Design review of a minibinder against 5'-methylthioadenosine phosphorylase

The target is 5'-methylthioadenosine phosphorylase from Bacillota, possibly a single domain of it.

Target sequence: MLELVERFESFLSFLPRLHKKVFAGCQALEQLNMTPSQFNTLQVVAHRPEWRMTDLSTRLHVSAGSLTTMMNRLIELELIERTRSTTDRRVVTVKLTDKGTTILQSGRDHMRSTLAAILATLPPADREELRVSLETMNGIMNKIV

Starting binder sequence: SERERAQRIVDLLGVLLFYRPIVFERQLRRTDPGDEARRAEVDAEHDRIVDALGRARRELRERFGLPED

Predicted complex (target, then binder):
Amino acid sequence: MLELVERFESFLSFLPRLHKKVFAGCQALEQLNMTPSQFNTLQVVAHRPEWRMTDLSTRLHVSAGSLTTMMNRLIELELIERTRSTTDRRVVTVKLTDKGTTILQSGRDHMRSTLAAILATLPPADREELRVSLETMNGIMNKIV
Amino acid sequence: SERERAQRIVDLLGVLLFYRPIVFERQLRRTDPGDEARRAEVDAEHDRIVDALGRARRELRERFGLPED
């Protein structure tokens, strides 16, 4: 039992390193110097037509200062636009621009392609073994979650 | 160290938060557009997951003095 738990922990610890490699391989996002946090912010903003800054800070679970810095960068990149609420001019709202929507979709497509390219460097036998192992793992995990 | 373990957990939570919207959008695409009850369930589940993961990451960062992104 202890060995199984340790192998599970080791596998989980590998995921952040893989993700970092996938994200760094996405040339479109690299050219914008976009961080994973900035890209994730775009993904969250896309969930609604617009967000009040306070609601977004709560959803992202970050400080107001961190959010302001993030928004300034994304606005500089023209991926997000900031406006005053028409119902309360003290309320600032944000939304994706058309460019922001395009970058979000393109970035997702590039990350998928980058992961495919990384997996393609494996010998065919290793890829097949990985595929079978993932199917088995998913089946087992469905029994406990 | 405990702080190093906390940082690794924060990194993992970041990955989960990063991919959660992609999973959510895939779930929505597989749901009938007219099935408002099912789409509301998918949306509520997504909100609960994102909120739980985000809270856990923030609490670990605060407890162990870890940097924000």

All structures and binding outcomes here are computed predictions, and none has been measured in an assay.

The first mutant carries the swap p.Val15Leu and ranks about level with the starting design, which remains the template. In the binder's first helix, Val15 rests against target Pro16 and His19, and the longer leucine also reaches target Leu15. However, binder Leu12 loses that same partner, binder Asp11 leaves target Pro16, and binder Arg29 comes near the like charge of target Arg112. The extra carbon seems to redistribute contact without improving it.

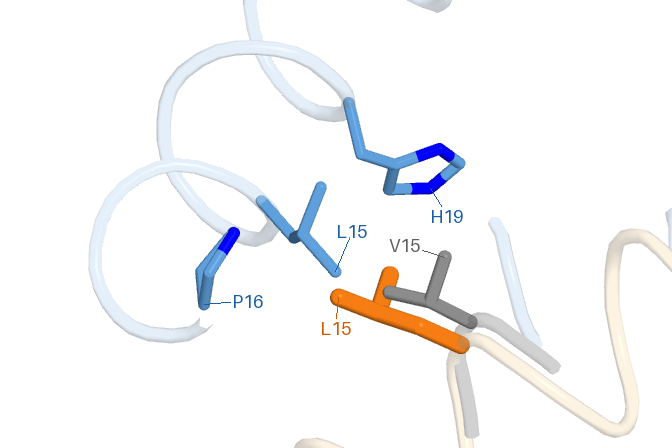
The swap p.Val15Leu beside target Leu15, Pro16 and His19, with the old side chain in gray, the new one in orange and target residues in blue. Each close-up shows one of several predicted models, with close polar atoms joined by dashes; the description keeps to bonds found in a majority of the models.

Combining p.Tyr19Arg, p.Phe24Leu and p.Arg55Glu gives a mutant that ranks far worse. In the template, binder Tyr19 lies against target His19 and hydrogen bonds to it, binder Phe24 meets target His47, and binder Arg55 only grazes target His61. The mutant cannot be placed reliably on the target, so its contacts are unknown. Removing aromatic rings from beside the target's histidines is a plausible cause, but no single swap can be blamed.

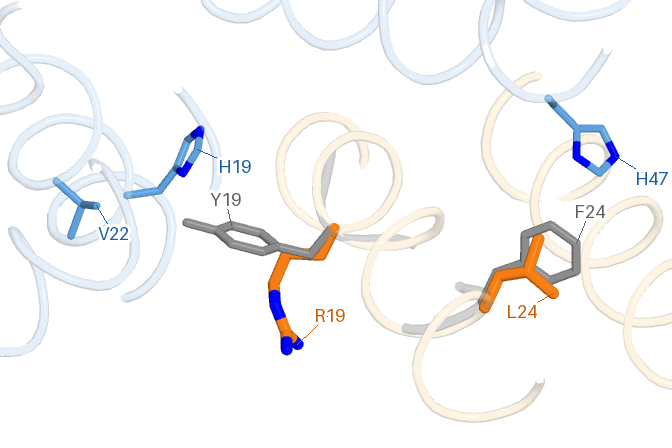
The swaps p.Tyr19Arg and p.Phe24Leu, laid onto the template's pose, with target His19, Val22 and His47.

The mutant with p.Leu12Ile and p.Asp51Asn ranks better. At binder position 12, isoleucine keeps the contact with target Leu12 and trades target Leu15 for Pro16, while binder Val15 picks up target Leu15. In the binder's second helix, Asn51 still hydrogen bonds to target His61, although the backbone hydrogen bond seen with aspartate is gone. The gain could come from a closer hydrophobic fit or from a neutral amide beside the histidine. Both swaps enter the template.

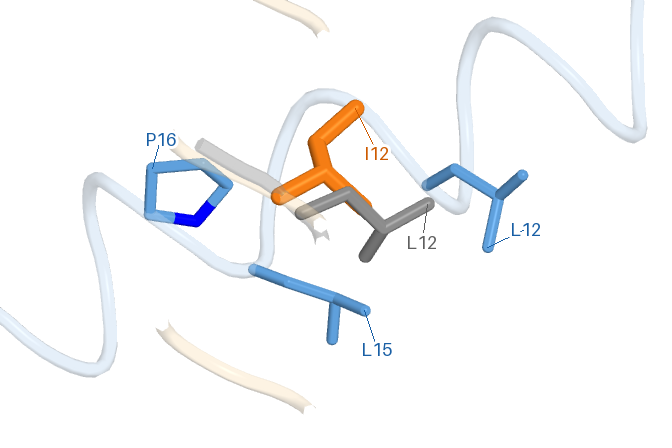
The swap p.Leu12Ile with target Leu12, Leu15 and Pro16.

With p.Phe18Tyr, p.Asp47Glu and p.Glu68Asp, the design ranks far worse. Binder Phe18 sits among target His19, Phe23, Pro36, Phe39, Asn40 and Met111, and tyrosine loses Phe23, Pro36 and Asn40. In the binder's terminal loop, Glu68 touches target Val62 and hydrogen bonds to Ser66, whereas the shorter aspartate finds no lasting partner. Binder Glu47 keeps the salt bridge to target Arg59 and adds another to Arg48, which evidently does not rescue the mutant. Each swap is chemically conservative, yet together they are costly.

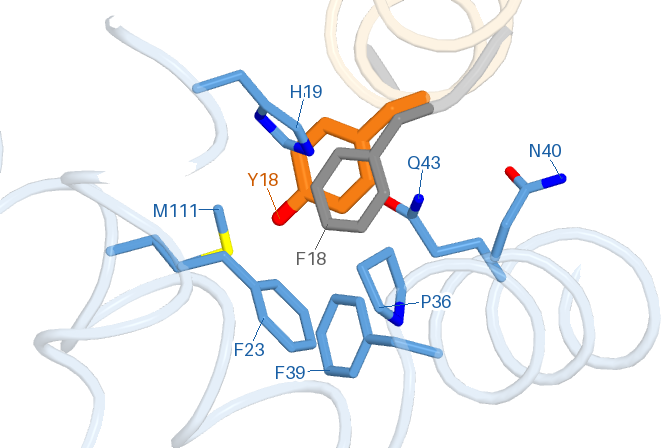
The swap p.Phe18Tyr among target His19, Phe23, Pro36, Phe39, Asn40, Gln43 and Met111.

A mutant bearing p.Pro21Leu, p.Glu25Tyr and p.Arg57Lys also ranks far worse. Beforehand, binder Pro21 touches target Gln43, binder Glu25 forms a salt bridge with target Arg108, and binder Arg57 just brushes target Leu60. Afterward, no dependable binding arrangement is predicted. Tyrosine cannot supply the charge for that salt bridge, but there are no new contacts from which to establish the cause.

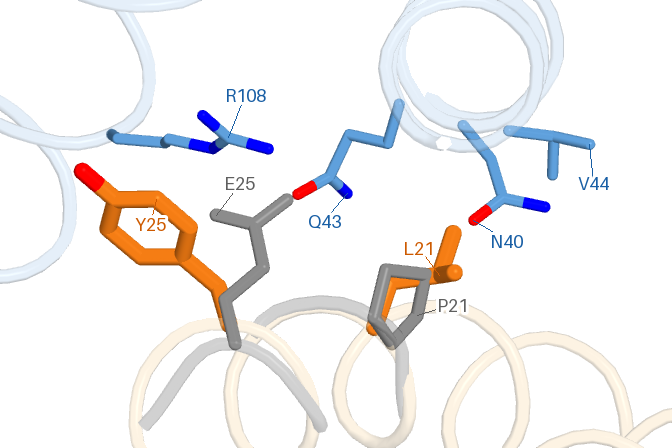
The swaps p.Pro21Leu and p.Glu25Tyr with target Asn40, Gln43, Val44 and Arg108.

The pair p.Pro21Thr and p.Phe24Trp ranks worse than the template. Binder Thr21 stays against target Gln43 and adds a hydrogen bond to Asn40, while binder Trp24 meets target His47 as phenylalanine does. Elsewhere, binder Val15 loses target Pro16, and binder Arg26 moves away from target Arg112. The larger ring finds no new partner, but these mixed changes do not clearly explain the decline.

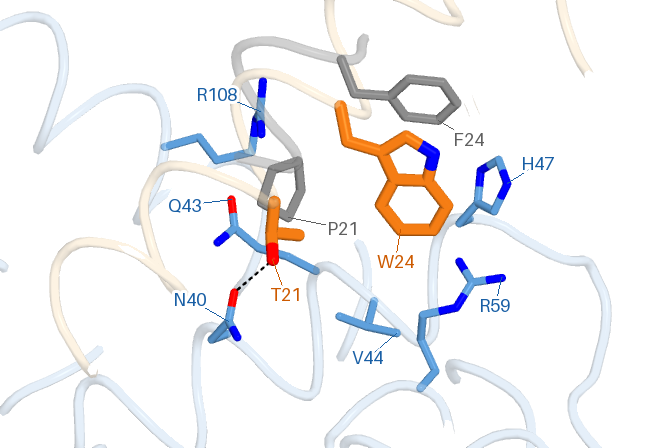
The swaps p.Pro21Thr and p.Phe24Trp with target Asn40, Gln43, Val44, His47, Arg59 and Arg108.

On its own, p.Pro21Glu ranks better and joins the template. Where proline touches only target Gln43, glutamate also lies along Val44 and hydrogen bonds to His47. Its length and carboxylate appear to suit this site, and removing a proline may also relax the first helix. Nearby, binder Glu25 exchanges its salt bridge with target Arg108 for simple packing, and binder Arg26 no longer sits close to the like charge of target Arg112.

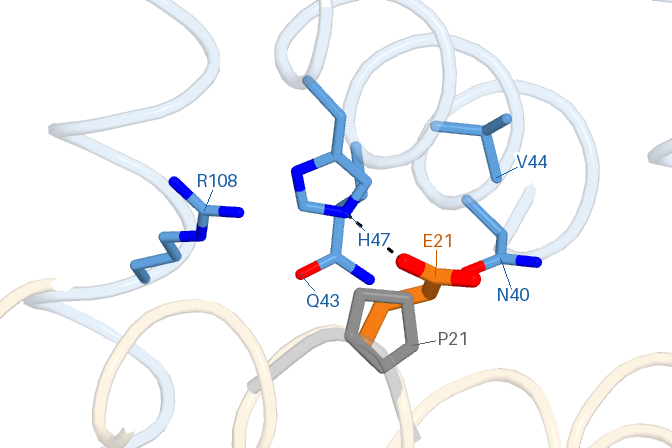
The swap p.Pro21Glu with target Asn40, Gln43, Val44, His47 and Arg108.

The swap p.Ile12Val leaves the ranking essentially unchanged. Valine touches target Leu12 and Pro16 just as isoleucine does, which suggests that either branched hydrophobic side chain is enough for this patch. The template keeps Ile12.

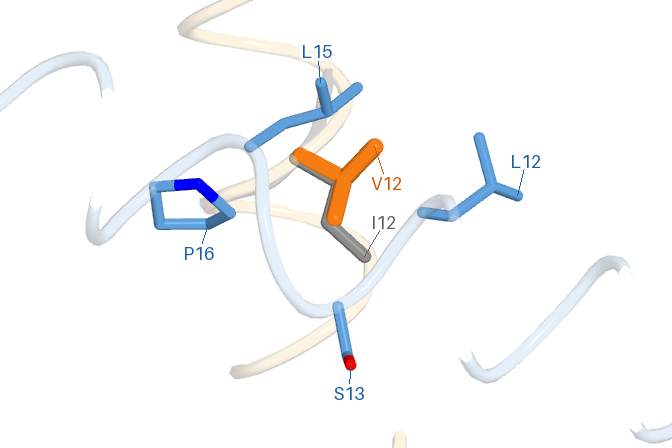
The swap p.Ile12Val with target Leu12, Ser13, Leu15 and Pro16.

Together, p.Ile22Met, p.Arg26Ser and p.Val50Trp produce a mutant that ranks better. Binder Ile22 hardly reaches the target in the template, whereas the flexible methionine settles against target Arg108, Met111 and Arg112, with a backbone hydrogen bond to Arg112. Binder Ser26 hydrogen bonds to that same arginine, where Arg26 has no stable contact, and binder Glu25 gains a salt bridge to it. On the second helix, Trp50 keeps valine's contact with target Arg59, extends to Val44 and hydrogen bonds to the Arg59 backbone. Binder Phe18 gives up its backbone hydrogen bond to target Gln43. Fuller packing and less positive charge near the target's arginines may both help, though their shares cannot be separated. All three swaps are carried forward.

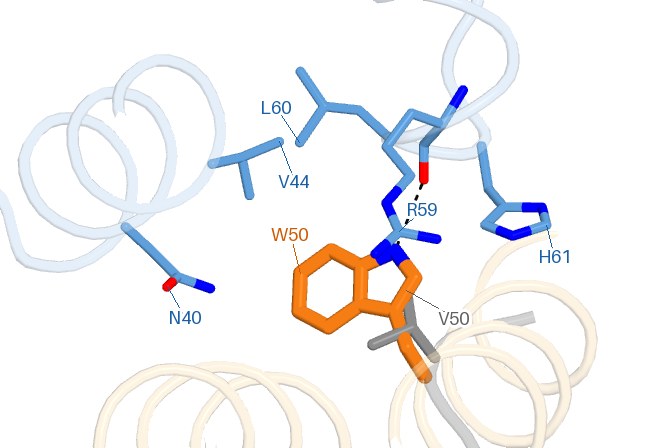
The swap p.Val50Trp with target Asn40, Val44, Arg59, Leu60 and His61.

The p.Glu68Ile mutant ranks worse. In the current template, binder Glu68 lies against target Val62 and Ser66 and hydrogen bonds to Ser63, Ser66 and the Ser63 backbone. Isoleucine retains only a packing contact with Ser66. This serine-rich patch seems to want a hydrogen bond acceptor, and a new bond from binder Arg61 to the backbone of target His61 does not make up the difference.

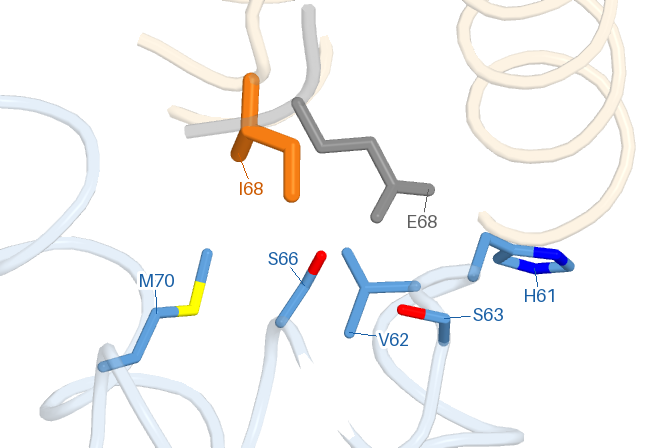
The swap p.Glu68Ile with target His61, Val62, Ser63, Ser66 and Met70.

When p.Glu21Leu, p.Trp50Ala and p.Glu68Gln come together, the design ranks far worse. Binder Leu21 touches target Asn40, Gln43 and Val44 but lacks glutamate's hydrogen bond to His47. Binder Ala50 keeps only a trace of tryptophan's contact with target Arg59, and binder Gln68 skims target Val62 and Ser66 without the serine hydrogen bonds. Separate parts of the interface thin out at once, which probably accounts for the size of the drop.

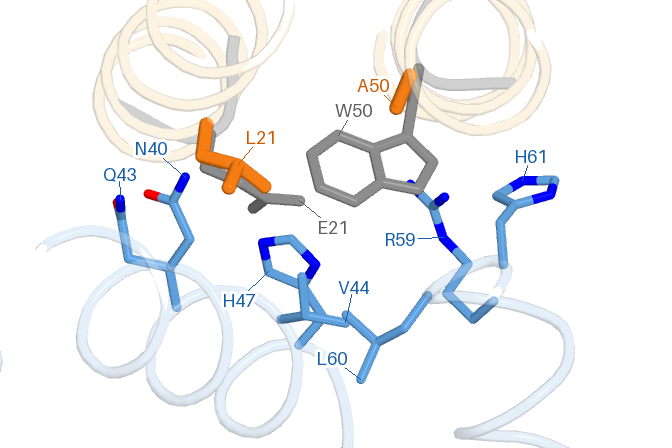
The swaps p.Glu21Leu and p.Trp50Ala with target Asn40, Gln43, Val44, His47, Arg59, Leu60 and His61.

The mutant carrying p.Ile12Pro and p.Glu68Arg ranks worse. Binder Pro12 keeps target Leu12 and Pro16 and adds Leu15, but proline lacks the amide hydrogen that a helix normally uses. Binder Arg68 hydrogen bonds to target Ser66 while losing Val62 and Ser63. Helix strain, the reduced loop contact or both could be responsible.

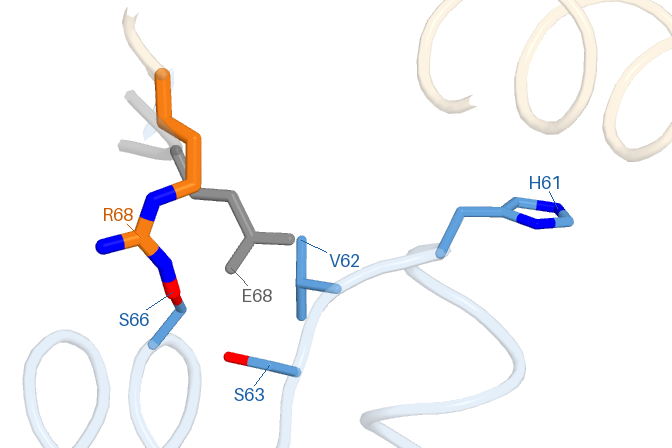
The swap p.Glu68Arg with target His61, Val62, Ser63 and Ser66.

With p.Arg29Ser, p.Trp50Phe and p.Arg55Ala, the mutant ranks worse than the template. Binder Ser29 removes a positive charge from beside target Arg112, and binder position 55 stays at the fringe of target His61. Binder Phe50 still covers target Val44 and Arg59, but it has no ring NH to donate to the Arg59 backbone. Binder Asn51 also shifts its hydrogen bond from target His61 to Arg59. The missing indole bond is a reasonable suspect, although this mutant does not isolate it.

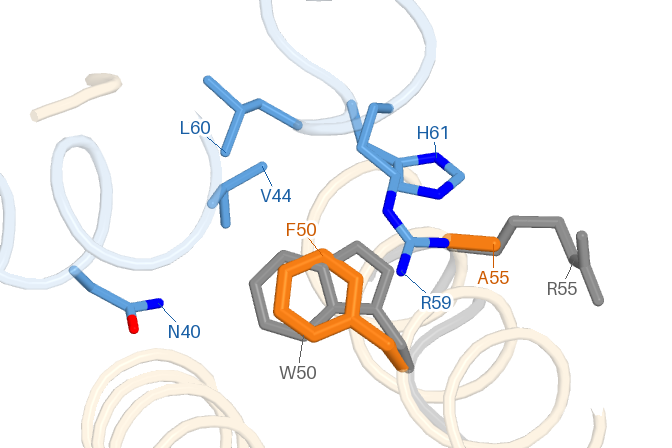
The swaps p.Trp50Phe and p.Arg55Ala with target Asn40, Val44, Arg59, Leu60 and His61.

The swap p.Glu21Pro, which restores the starting residue, ranks far worse. Proline keeps target Gln43 but loses Val44 and His47. The effect spreads along the helix, as binder Met22 and Ser26 lose their hydrogen bonds to target Arg112 and binder Glu25 leaves target Arg108. Position 21 therefore appears to matter both for its own contacts and for how its neighbours face the target.

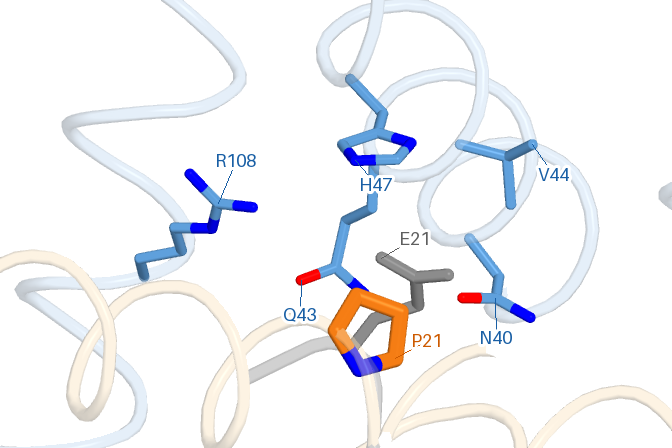
The swap p.Glu21Pro with target Asn40, Gln43, Val44, His47 and Arg108.

Made alone, p.Phe18Tyr ranks worse. The ring stays beside target His19, Phe39, Asn40 and Met111 but again loses Phe23 and Pro36. Binder Met22 also parts from target Met111, and binder Ser26 loses its bond to target Arg112. The added hydroxyl gains no hydrogen bond to the target and probably keeps the ring from seating in this largely nonpolar pocket.

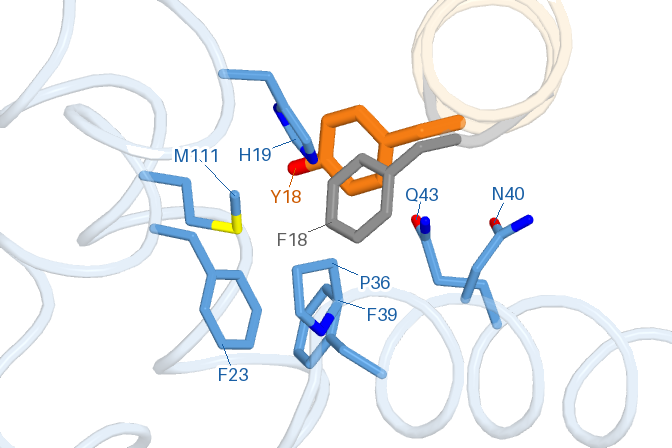
The swap p.Phe18Tyr with target His19, Phe23, Pro36, Phe39, Asn40, Gln43 and Met111.

As a single swap, p.Glu21Leu ranks worse. Leucine keeps target Gln43 and Val44 and adds Asn40, but gives up His47 entirely, while binder Met22 loses target Met111. Hydrophobic contact apparently cannot replace the bond to the histidine. The decline is milder than when p.Trp50Ala and p.Glu68Gln accompany this swap, which suggests that one or both of those carry a cost of their own.

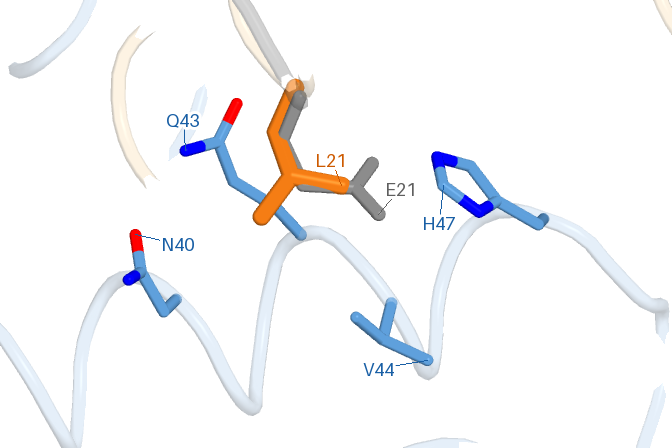
The swap p.Glu21Leu with target Asn40, Gln43, Val44 and His47.

The best design overall is the template carrying p.Leu12Ile, p.Pro21Glu, p.Ile22Met, p.Arg26Ser, p.Val50Trp and p.Asp51Asn. It ranks far better than the start, and its interface is predicted with confidence.

Final binder sequence: SERERAQRIVDILGVLLFYREMVFESQLRRTDPGDEARRAEVDAEHDRIWNALGRARRELRERFGLPED

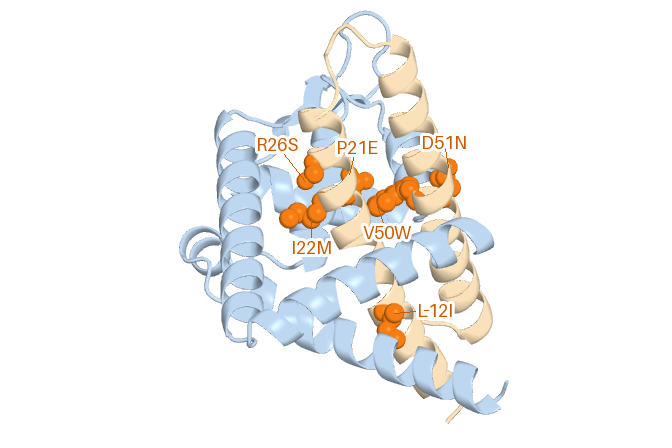
The whole final complex, with the target in pale blue, the binder in pale orange and the side chains that differ from the start as orange spheres.

On the binder's first helix, the predictions favor compact hydrophobic residues at positions 12 and 15, facing target Leu12, Leu15 and Pro16, with some freedom in size. They favor phenylalanine over tyrosine at position 18, in the pocket around target Phe23, Pro36 and Phe39. At position 21, glutamate reaching target His47 is preferred to proline or leucine. Binder Tyr19 and Phe24 lie against target His19 and His47 and seem worth keeping, though neither is tested alone. Around target Arg108 and Arg112, the favored arrangement is binder Met22, Glu25 and Ser26, which offers flexible packing, negative charge and a small polar group, but the evidence comes from combined swaps.

On the second helix, also on combined evidence, the predictions favor Trp50 for its bulk against target Val44 and its bond to the Arg59 backbone, flanked by binder Asp47 and Asn51 pairing with target Arg59 and His61. In the terminal loop they favor Glu68, whose carboxylate can reach target Ser63 and Ser66. They argue against proline in the contacting stretch of the first helix, a hydroxyl on the ring at position 18, and trading the hydrogen bonds of binder Glu21, Trp50 or Glu68 for packing alone.